Engineer: This site asks a binder to cover exposed hydrophobic side chains while satisfying the charged and polar groups between them. The target is a bacterial DUF2513 domain-containing protein, and the binder is an 80-residue minibinder with two main helices.

Target sequence: MKLNLDCIRDILLTVEDNTDFSTYMSYDVGESSYDLLTKYSDSEILYHIKQCELSGLITKVSWYLNGSCTILDLSPYGHQFLADIRSDSNWNKTKSIAKNIGSSSLTTVKEIATNVITELIKSQF

Starting binder: SLEGMSPEEKREVLRPLLEEKLAQLHEIRAESKKRMVELEAEIAAGIDVERNRLKLGDNQDFLPWIDRQIAEVQALYDAL

Folding the sequences together gives this model.
Amino acid sequence: MKLNLDCIRDILLTVEDNTDFSTYMSYDVGESSYDLLTKYSDSEILYHIKQCELSGLITKVSWYLNGSCTILDLSPYGHQFLADIRSDSNWNKTKSIAKNIGSSSLTTVKEIATNVITELIKSQF
Amino acid sequence: SLEGMSPEEKREVLRPLLEEKLAQLHEIRAESKKRMVELEAEIAAGIDVERNRLKLGDNQDFLPWIDRQIAEVQALYDAL
Repeated sequence: MKLNLDCIRDILLTVEDNTDFSTYMSYDVGESSYDLLTKYSDSEILYHIKQCELSGLITKVSWYLNGSCTILDLSPYGHQFLADIRSDSNWNKTKSIAKNIGSSSLTTVKEIATNVITELIKSQF
Repeated sequence: SLEGMSPEEKREVLRPLLEEKLAQLHEIRAESKKRMVELEAEIAAGIDVERNRLKLGDNQDFLPWIDRQIAEVQALYDAL
């Protein structure tokens, strides 16, 4: 499945809103209905949850045989990445840079998002 | 666009952006430190030890990385 960066951001925002110190998030195939995720299929959501796990943005994901999962929390890297991409301005610039270099890697997108402001400043001097 | 600005004009536009980025990074670091204190307390109390140890390790691994980000942004700010 092709990486959908907007699905990634919507998943991270949803995890932030549905996890706490002692609370975890469930995604149950055919049953879960999170406001930001209704525009994606279960298959697309579960694929991108896996991509967030593999990229270290969410922690302790438990997968069940039917494809449903539980997510313990955002990782500290996940909190930082989300802070960088919460603004539509930074997000749109991050996506544009990733497209221009032909990147489909979430690792590369994370690096771009972290450095948007610092690269702007370096380019001015 | 910052083209056509003098170096001083560019600095005045860019300074608040760096200040905002520094504040964000320090907030993220402070939240990670606070979470570590809470996790250490729960582990010491025997509460959810395996789960909390995983979260603690993630935060411990994160601190050197966030400190490098802060140092880089701070150096750019100081050079304005």

Analyst: All the structures and effects on binding discussed here are computed predictions, with no laboratory measurement behind them. Each step edits the parent, meaning the best design so far.

Engineer: What does F62L, in the binder's second helix, do?

Analyst: It ranks far worse. In the parent, the F62 ring rests against the target's P76, Y77 and Q80, and with leucine there is no reliable model of the complex. Leucine is still hydrophobic, so the ring's size or flatness probably matters.

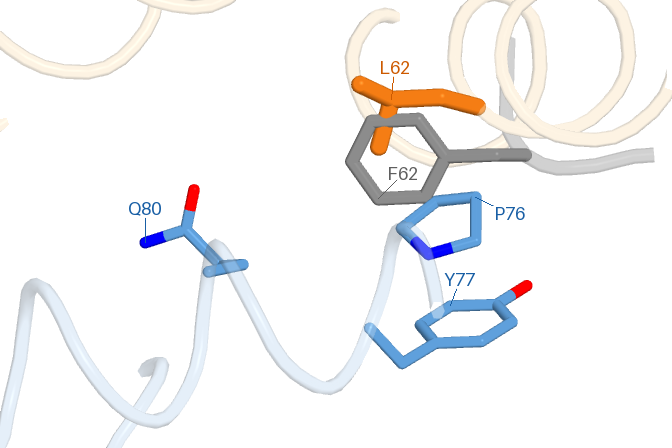
F62L beside target P76, Y77 and Q80, with the old side chain gray, the new one orange and target residues blue. In every panel, a dashed line is a polar contact in that particular model; the text follows the consensus of the predictions, so the two can differ.

Engineer: And W65R, a turn further along?

Analyst: That is predicted to be damaging. Tryptophan covers target Y77, Q80 and T114, whereas the arginine variant cannot be placed with confidence. A flexible, charged chain seems a poor substitute for a broad ring.

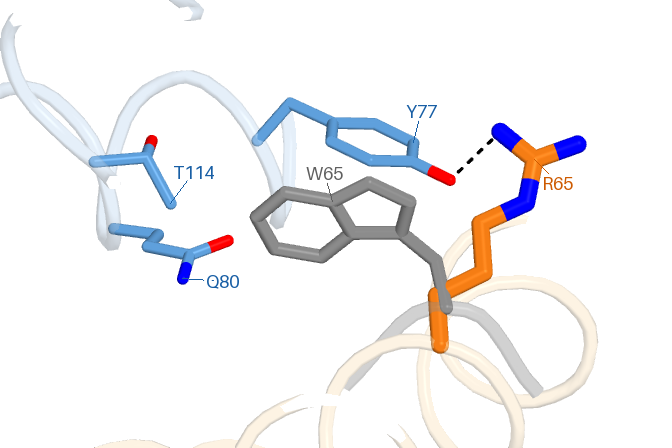
W65R with target Y77, Q80 and T114.

Engineer: How does F62M fare?

Analyst: Predicted affinity decreases sharply. The packing against target P76, Y77 and Q80 gives way to an uncertain binding mode. Methionine is more pliable than leucine, but apparently it cannot reproduce an aromatic face either.

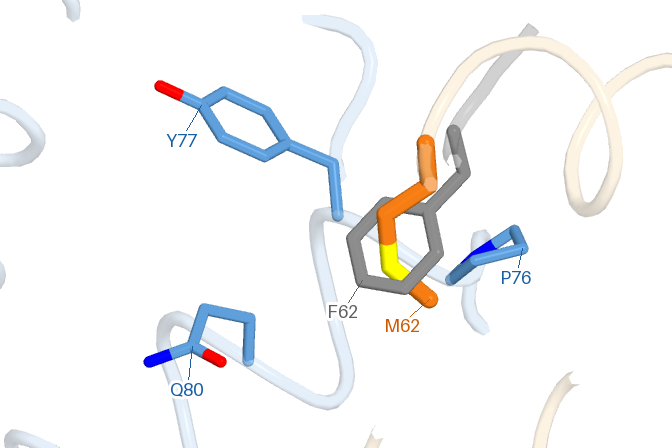
F62M with target P76, Y77 and Q80.

Engineer: What about Q24K, in the first helix?

Analyst: It is predicted to be tolerated, with no gain, so the parent stays. Glutamine lies against target A83 and hydrogen bonds to its backbone, while lysine only grazes it. Binder R35 also loses its hydrogen bond to target H79. Neither bond appears essential.

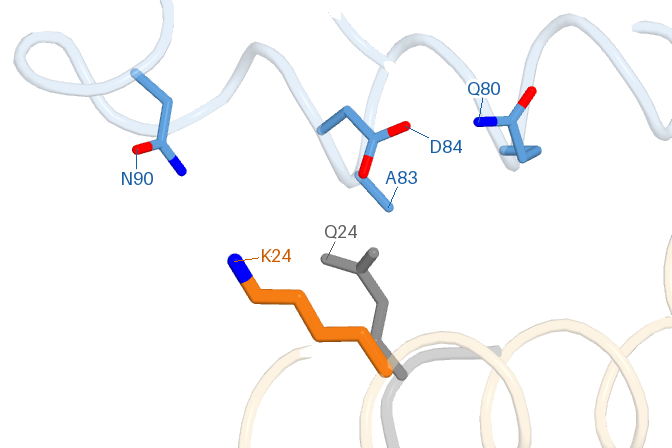
Q24K with target Q80, A83, D84 and N90.

Engineer: What happens with D61S?

Analyst: It ranks worse. This second-helix aspartate only brushes target Y77, yet the serine variant has no dependable placement. The contacts do not explain the loss.

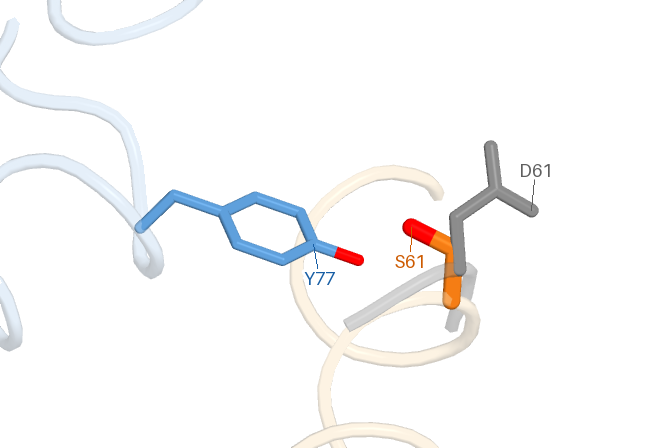
D61S beside target Y77.

Engineer: And K21Y, in the first helix?

Analyst: It is far inferior by the score. Lysine forms a salt bridge with target D84 and a hydrogen bond to the backbone of target T114. With tyrosine the complex becomes uncertain, plausibly because a bulky neutral ring cannot replace that charge pairing.

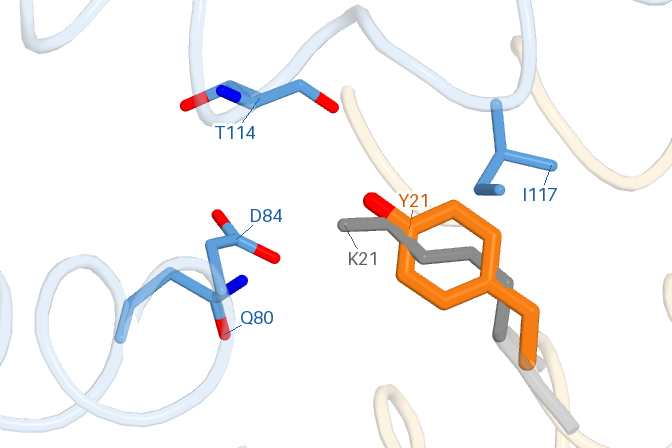
K21Y laid onto the parent's pose, with target Q80, D84, T114 and I117.

Engineer: How does Q24H compare with the parent?

Analyst: It ranks far worse, and no convincing bound arrangement emerges. Lysine gave up the hydrogen bond to target A83 harmlessly, so that loss alone is an unlikely cause. Histidine's rigid ring may fit poorly where flexible chains can adjust.

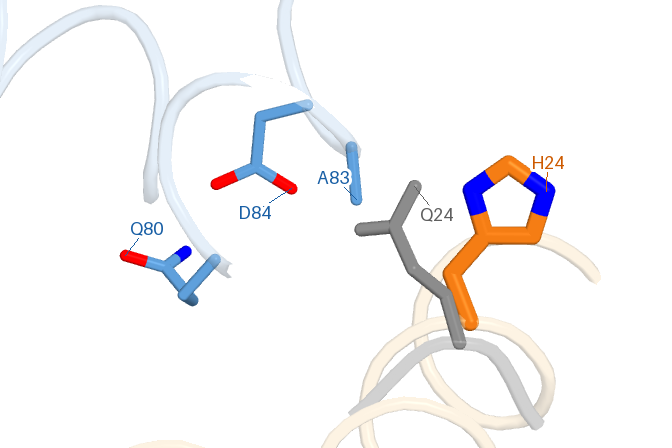
Q24H with target Q80, A83 and D84.

Engineer: What does E38Q do, further along that helix?

Analyst: Predicted affinity increases, and this becomes the parent. Both side chains lie against target F21, and a neutral amide may suit that ring better than a charge. Binder R35 loses its hydrogen bond to target H79 and binder R51 leaves target L72, so the contacts alone show no obvious gain.

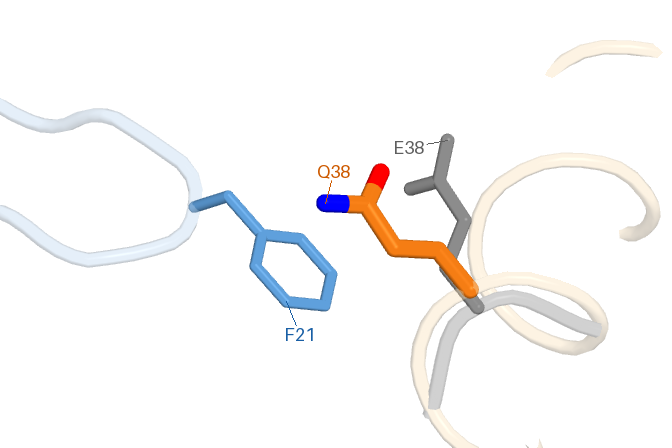
E38Q beside target F21.

Engineer: And E72D, in the second helix?

Analyst: It ranks about level and is not kept. The shorter aspartate loses glutamate's salt bridge to target K122, while binder R51 returns to target L72. That bridge seems dispensable.

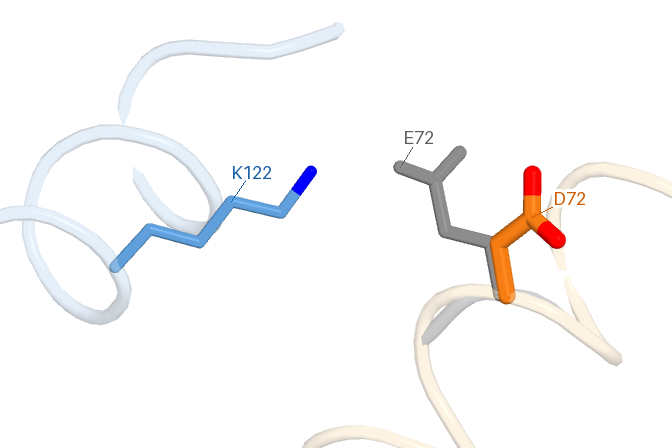
E72D beside target K122.

Engineer: What is the outcome of F62E?

Analyst: It is predicted to be severely damaging. The ring that covered target P76, Y77 and Q80 is gone, and the binder has no trustworthy pose. Burying a carboxylate there would probably add the cost of stripping away its water.

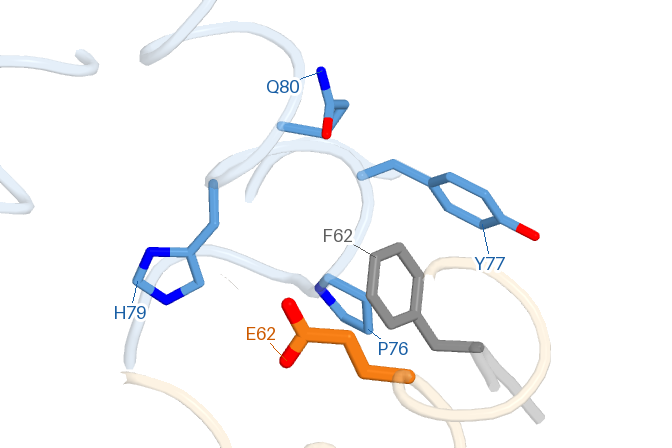
F62E with target P76, Y77, H79 and Q80.

Engineer: How about Q38Y?

Analyst: Predicted affinity is essentially unchanged, so glutamine stays. Tyrosine also rests on target F21. Binder R35 joins it there as binder E42 withdraws, and binder R51 meets target L72. The larger ring seems to reshuffle the packing without improving it.

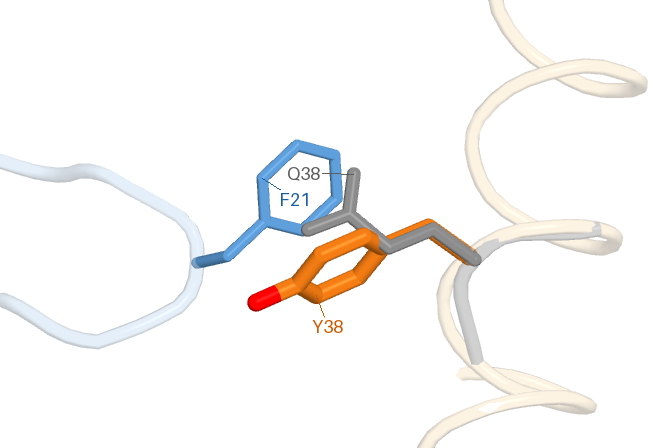
Q38Y beside target F21.

Engineer: What does L17I do in the first helix?

Analyst: It is inferior by the score. Leucine lightly touches target I117 and L120, and isoleucine settles more firmly on I117, with binder R51 regaining target L72. However, binder L14 loses target L120, and binder K21 loses its hydrogen bond to target T114. Branching near the backbone may shift these neighbours.

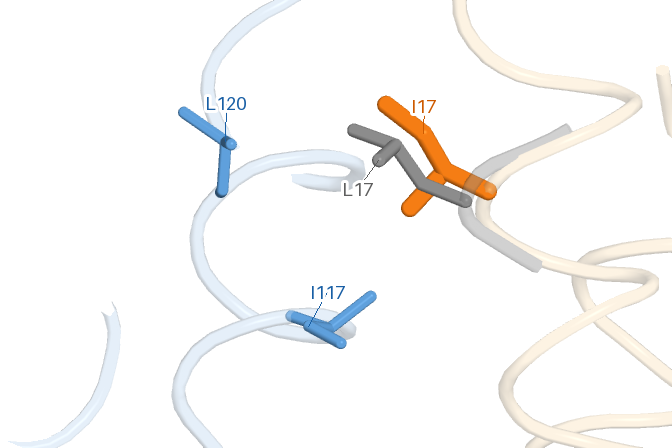
L17I with target I117 and L120.

Engineer: And F62L, now on the parent carrying E38Q?

Analyst: Again it ranks far worse. Without the ring against target P76, Y77 and Q80, the pose is unreliable in this background too.

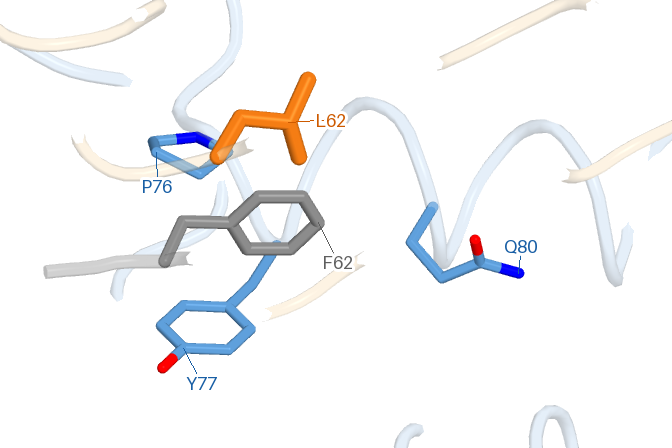
F62L with target P76, Y77 and Q80.

Engineer: What about R11Y, early in the first helix?

Analyst: Predicted affinity decreases. Arginine skims target F125, while tyrosine makes no lasting contact. Binder L14 also loses F125, although binder R51 picks up target L72. Looser packing around the target's end may be the cost.

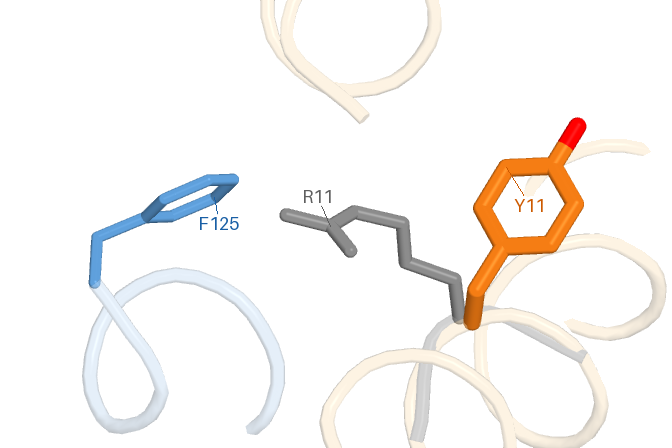
R11Y beside target F125.

Engineer: How does W65R fare on this parent?

Analyst: It ranks far worse. This time there is a pose, in which arginine keeps target Y77 but gives up tryptophan's contacts with Q80 and T114. Binder L14 also loses target L120. New hydrogen bonds run from binder K55 to the target's D20 backbone and from binder Q69 to target Q80, and binder R51 reaches target L72, but these apparently cannot compensate.

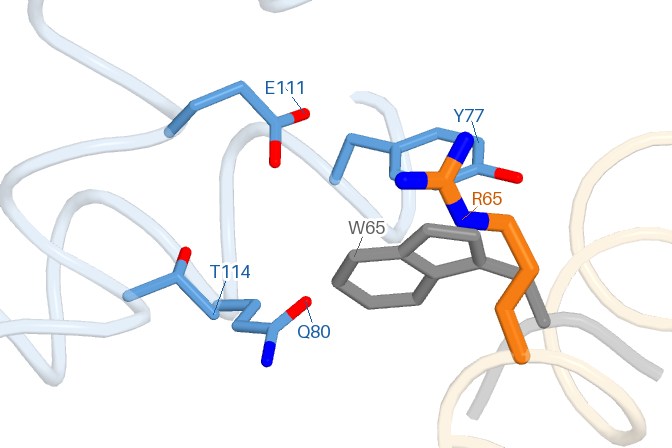
W65R with target Y77, Q80, E111 and T114.

Engineer: And L2F, in the binder's opening loop?

Analyst: The edit is predicted to be damaging. Leucine contacts target Q124, and phenylalanine adds L120. Far away, binder R51 gains target L72, while binder K55 loses its hydrogen bond to the backbone of target F21. The cause is unclear, but extra hydrophobic contact does not guarantee a better rank.

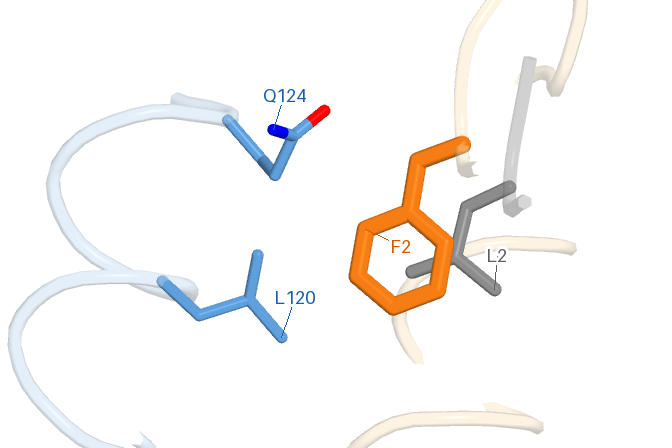
L2F with target L120 and Q124.

Engineer: What does V73S do in the second helix?

Analyst: It is predicted to be advantageous and joins E38Q in the parent. Valine and serine both make only glancing contact with target T118. Elsewhere, binder I28 gains target H79 and binder R51 gains target L72. The smaller residue may let the helices settle differently, though the R51 contact also appears in losing variants.

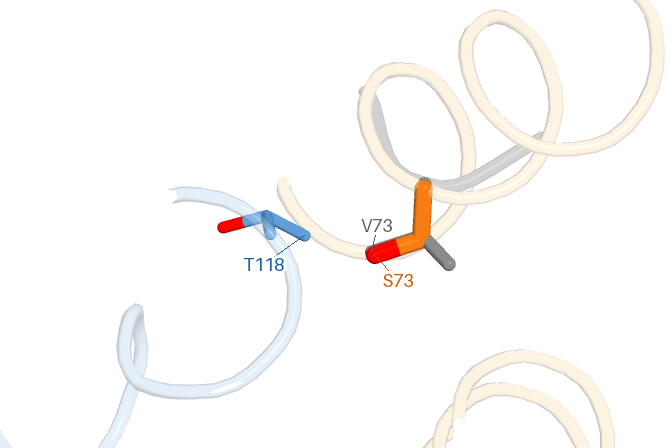
V73S beside target T118.

Engineer: How about I28V, in the first helix?

Analyst: It is superior by the score and is carried forward. Isoleucine touches target H79, Q80 and A83, whereas valine keeps only Q80. Trimming the side chain might relieve crowding, though the contacts do not establish that.

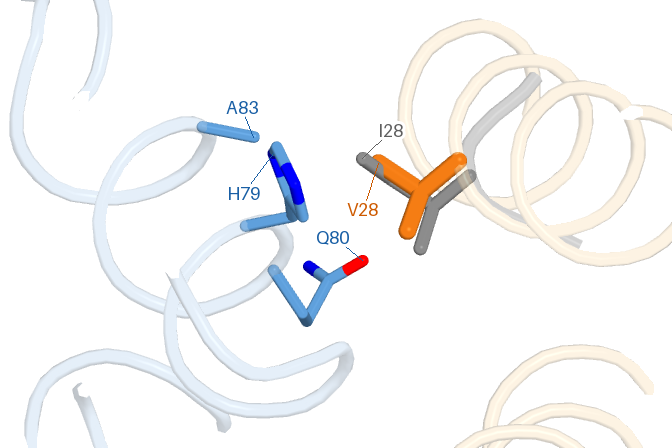
I28V with target H79, Q80 and A83.

Engineer: And Q60A, in the second helix?

Analyst: It is predicted to be tolerated, ranking about the same, and is not kept. Neither residue steadily contacts the target, which fits the lack of effect.

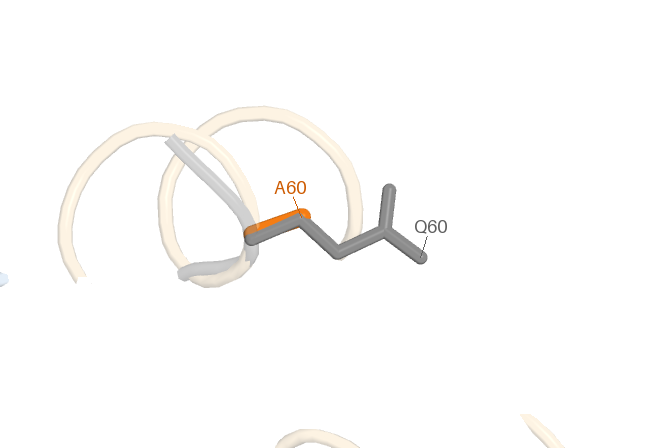
Q60A, with no target residue near enough to be drawn.

Engineer: Which design is best overall?

Analyst: The one carrying I28V+E38Q+V73S, which ranks far better than the start and has a confidently predicted interface.

Final binder: SLEGMSPEEKREVLRPLLEEKLAQLHEVRAESKKRMVQLEAEIAAGIDVERNRLKLGDNQDFLPWIDRQIAESQALYDAL

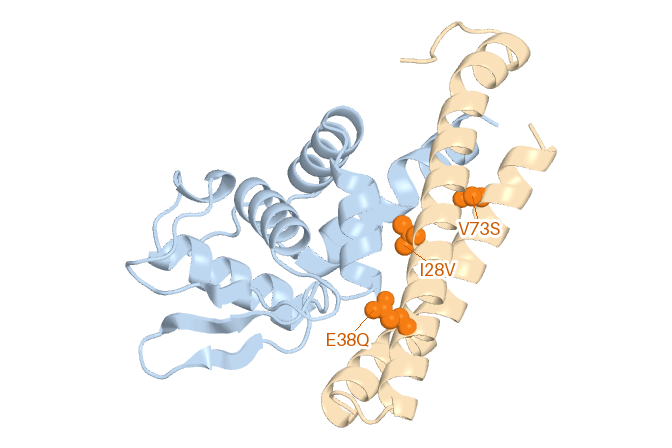
The final complex, with the target pale blue, the binder pale orange and the side chains changed by I28V+E38Q+V73S as orange spheres.

Engineer: So what does this target want from a binder?

Analyst: The predictions favor aromatic rings at binder F62 and W65, over the target surface formed by P76, Y77, Q80 and T114, and a lysine at binder position 21 paired with target D84. They prefer valine to isoleucine at binder position 28 and serine to valine at 73. Beside target F21, they favor an uncharged residue at 38, either glutamine or tyrosine.

The modelled interface also sets binder L14 and L18 against the target's hydrophobic stretch around I121, and pairs binder K55 with target D73, though no step edits those positions.

The predictions argue against trading either central ring for the aliphatic or charged chains tried, and against tyrosine at binder position 21 or histidine at 24. Binder L2, R11, L17 and D61 are also best kept over the replacements tried, even though their own contacts look modest.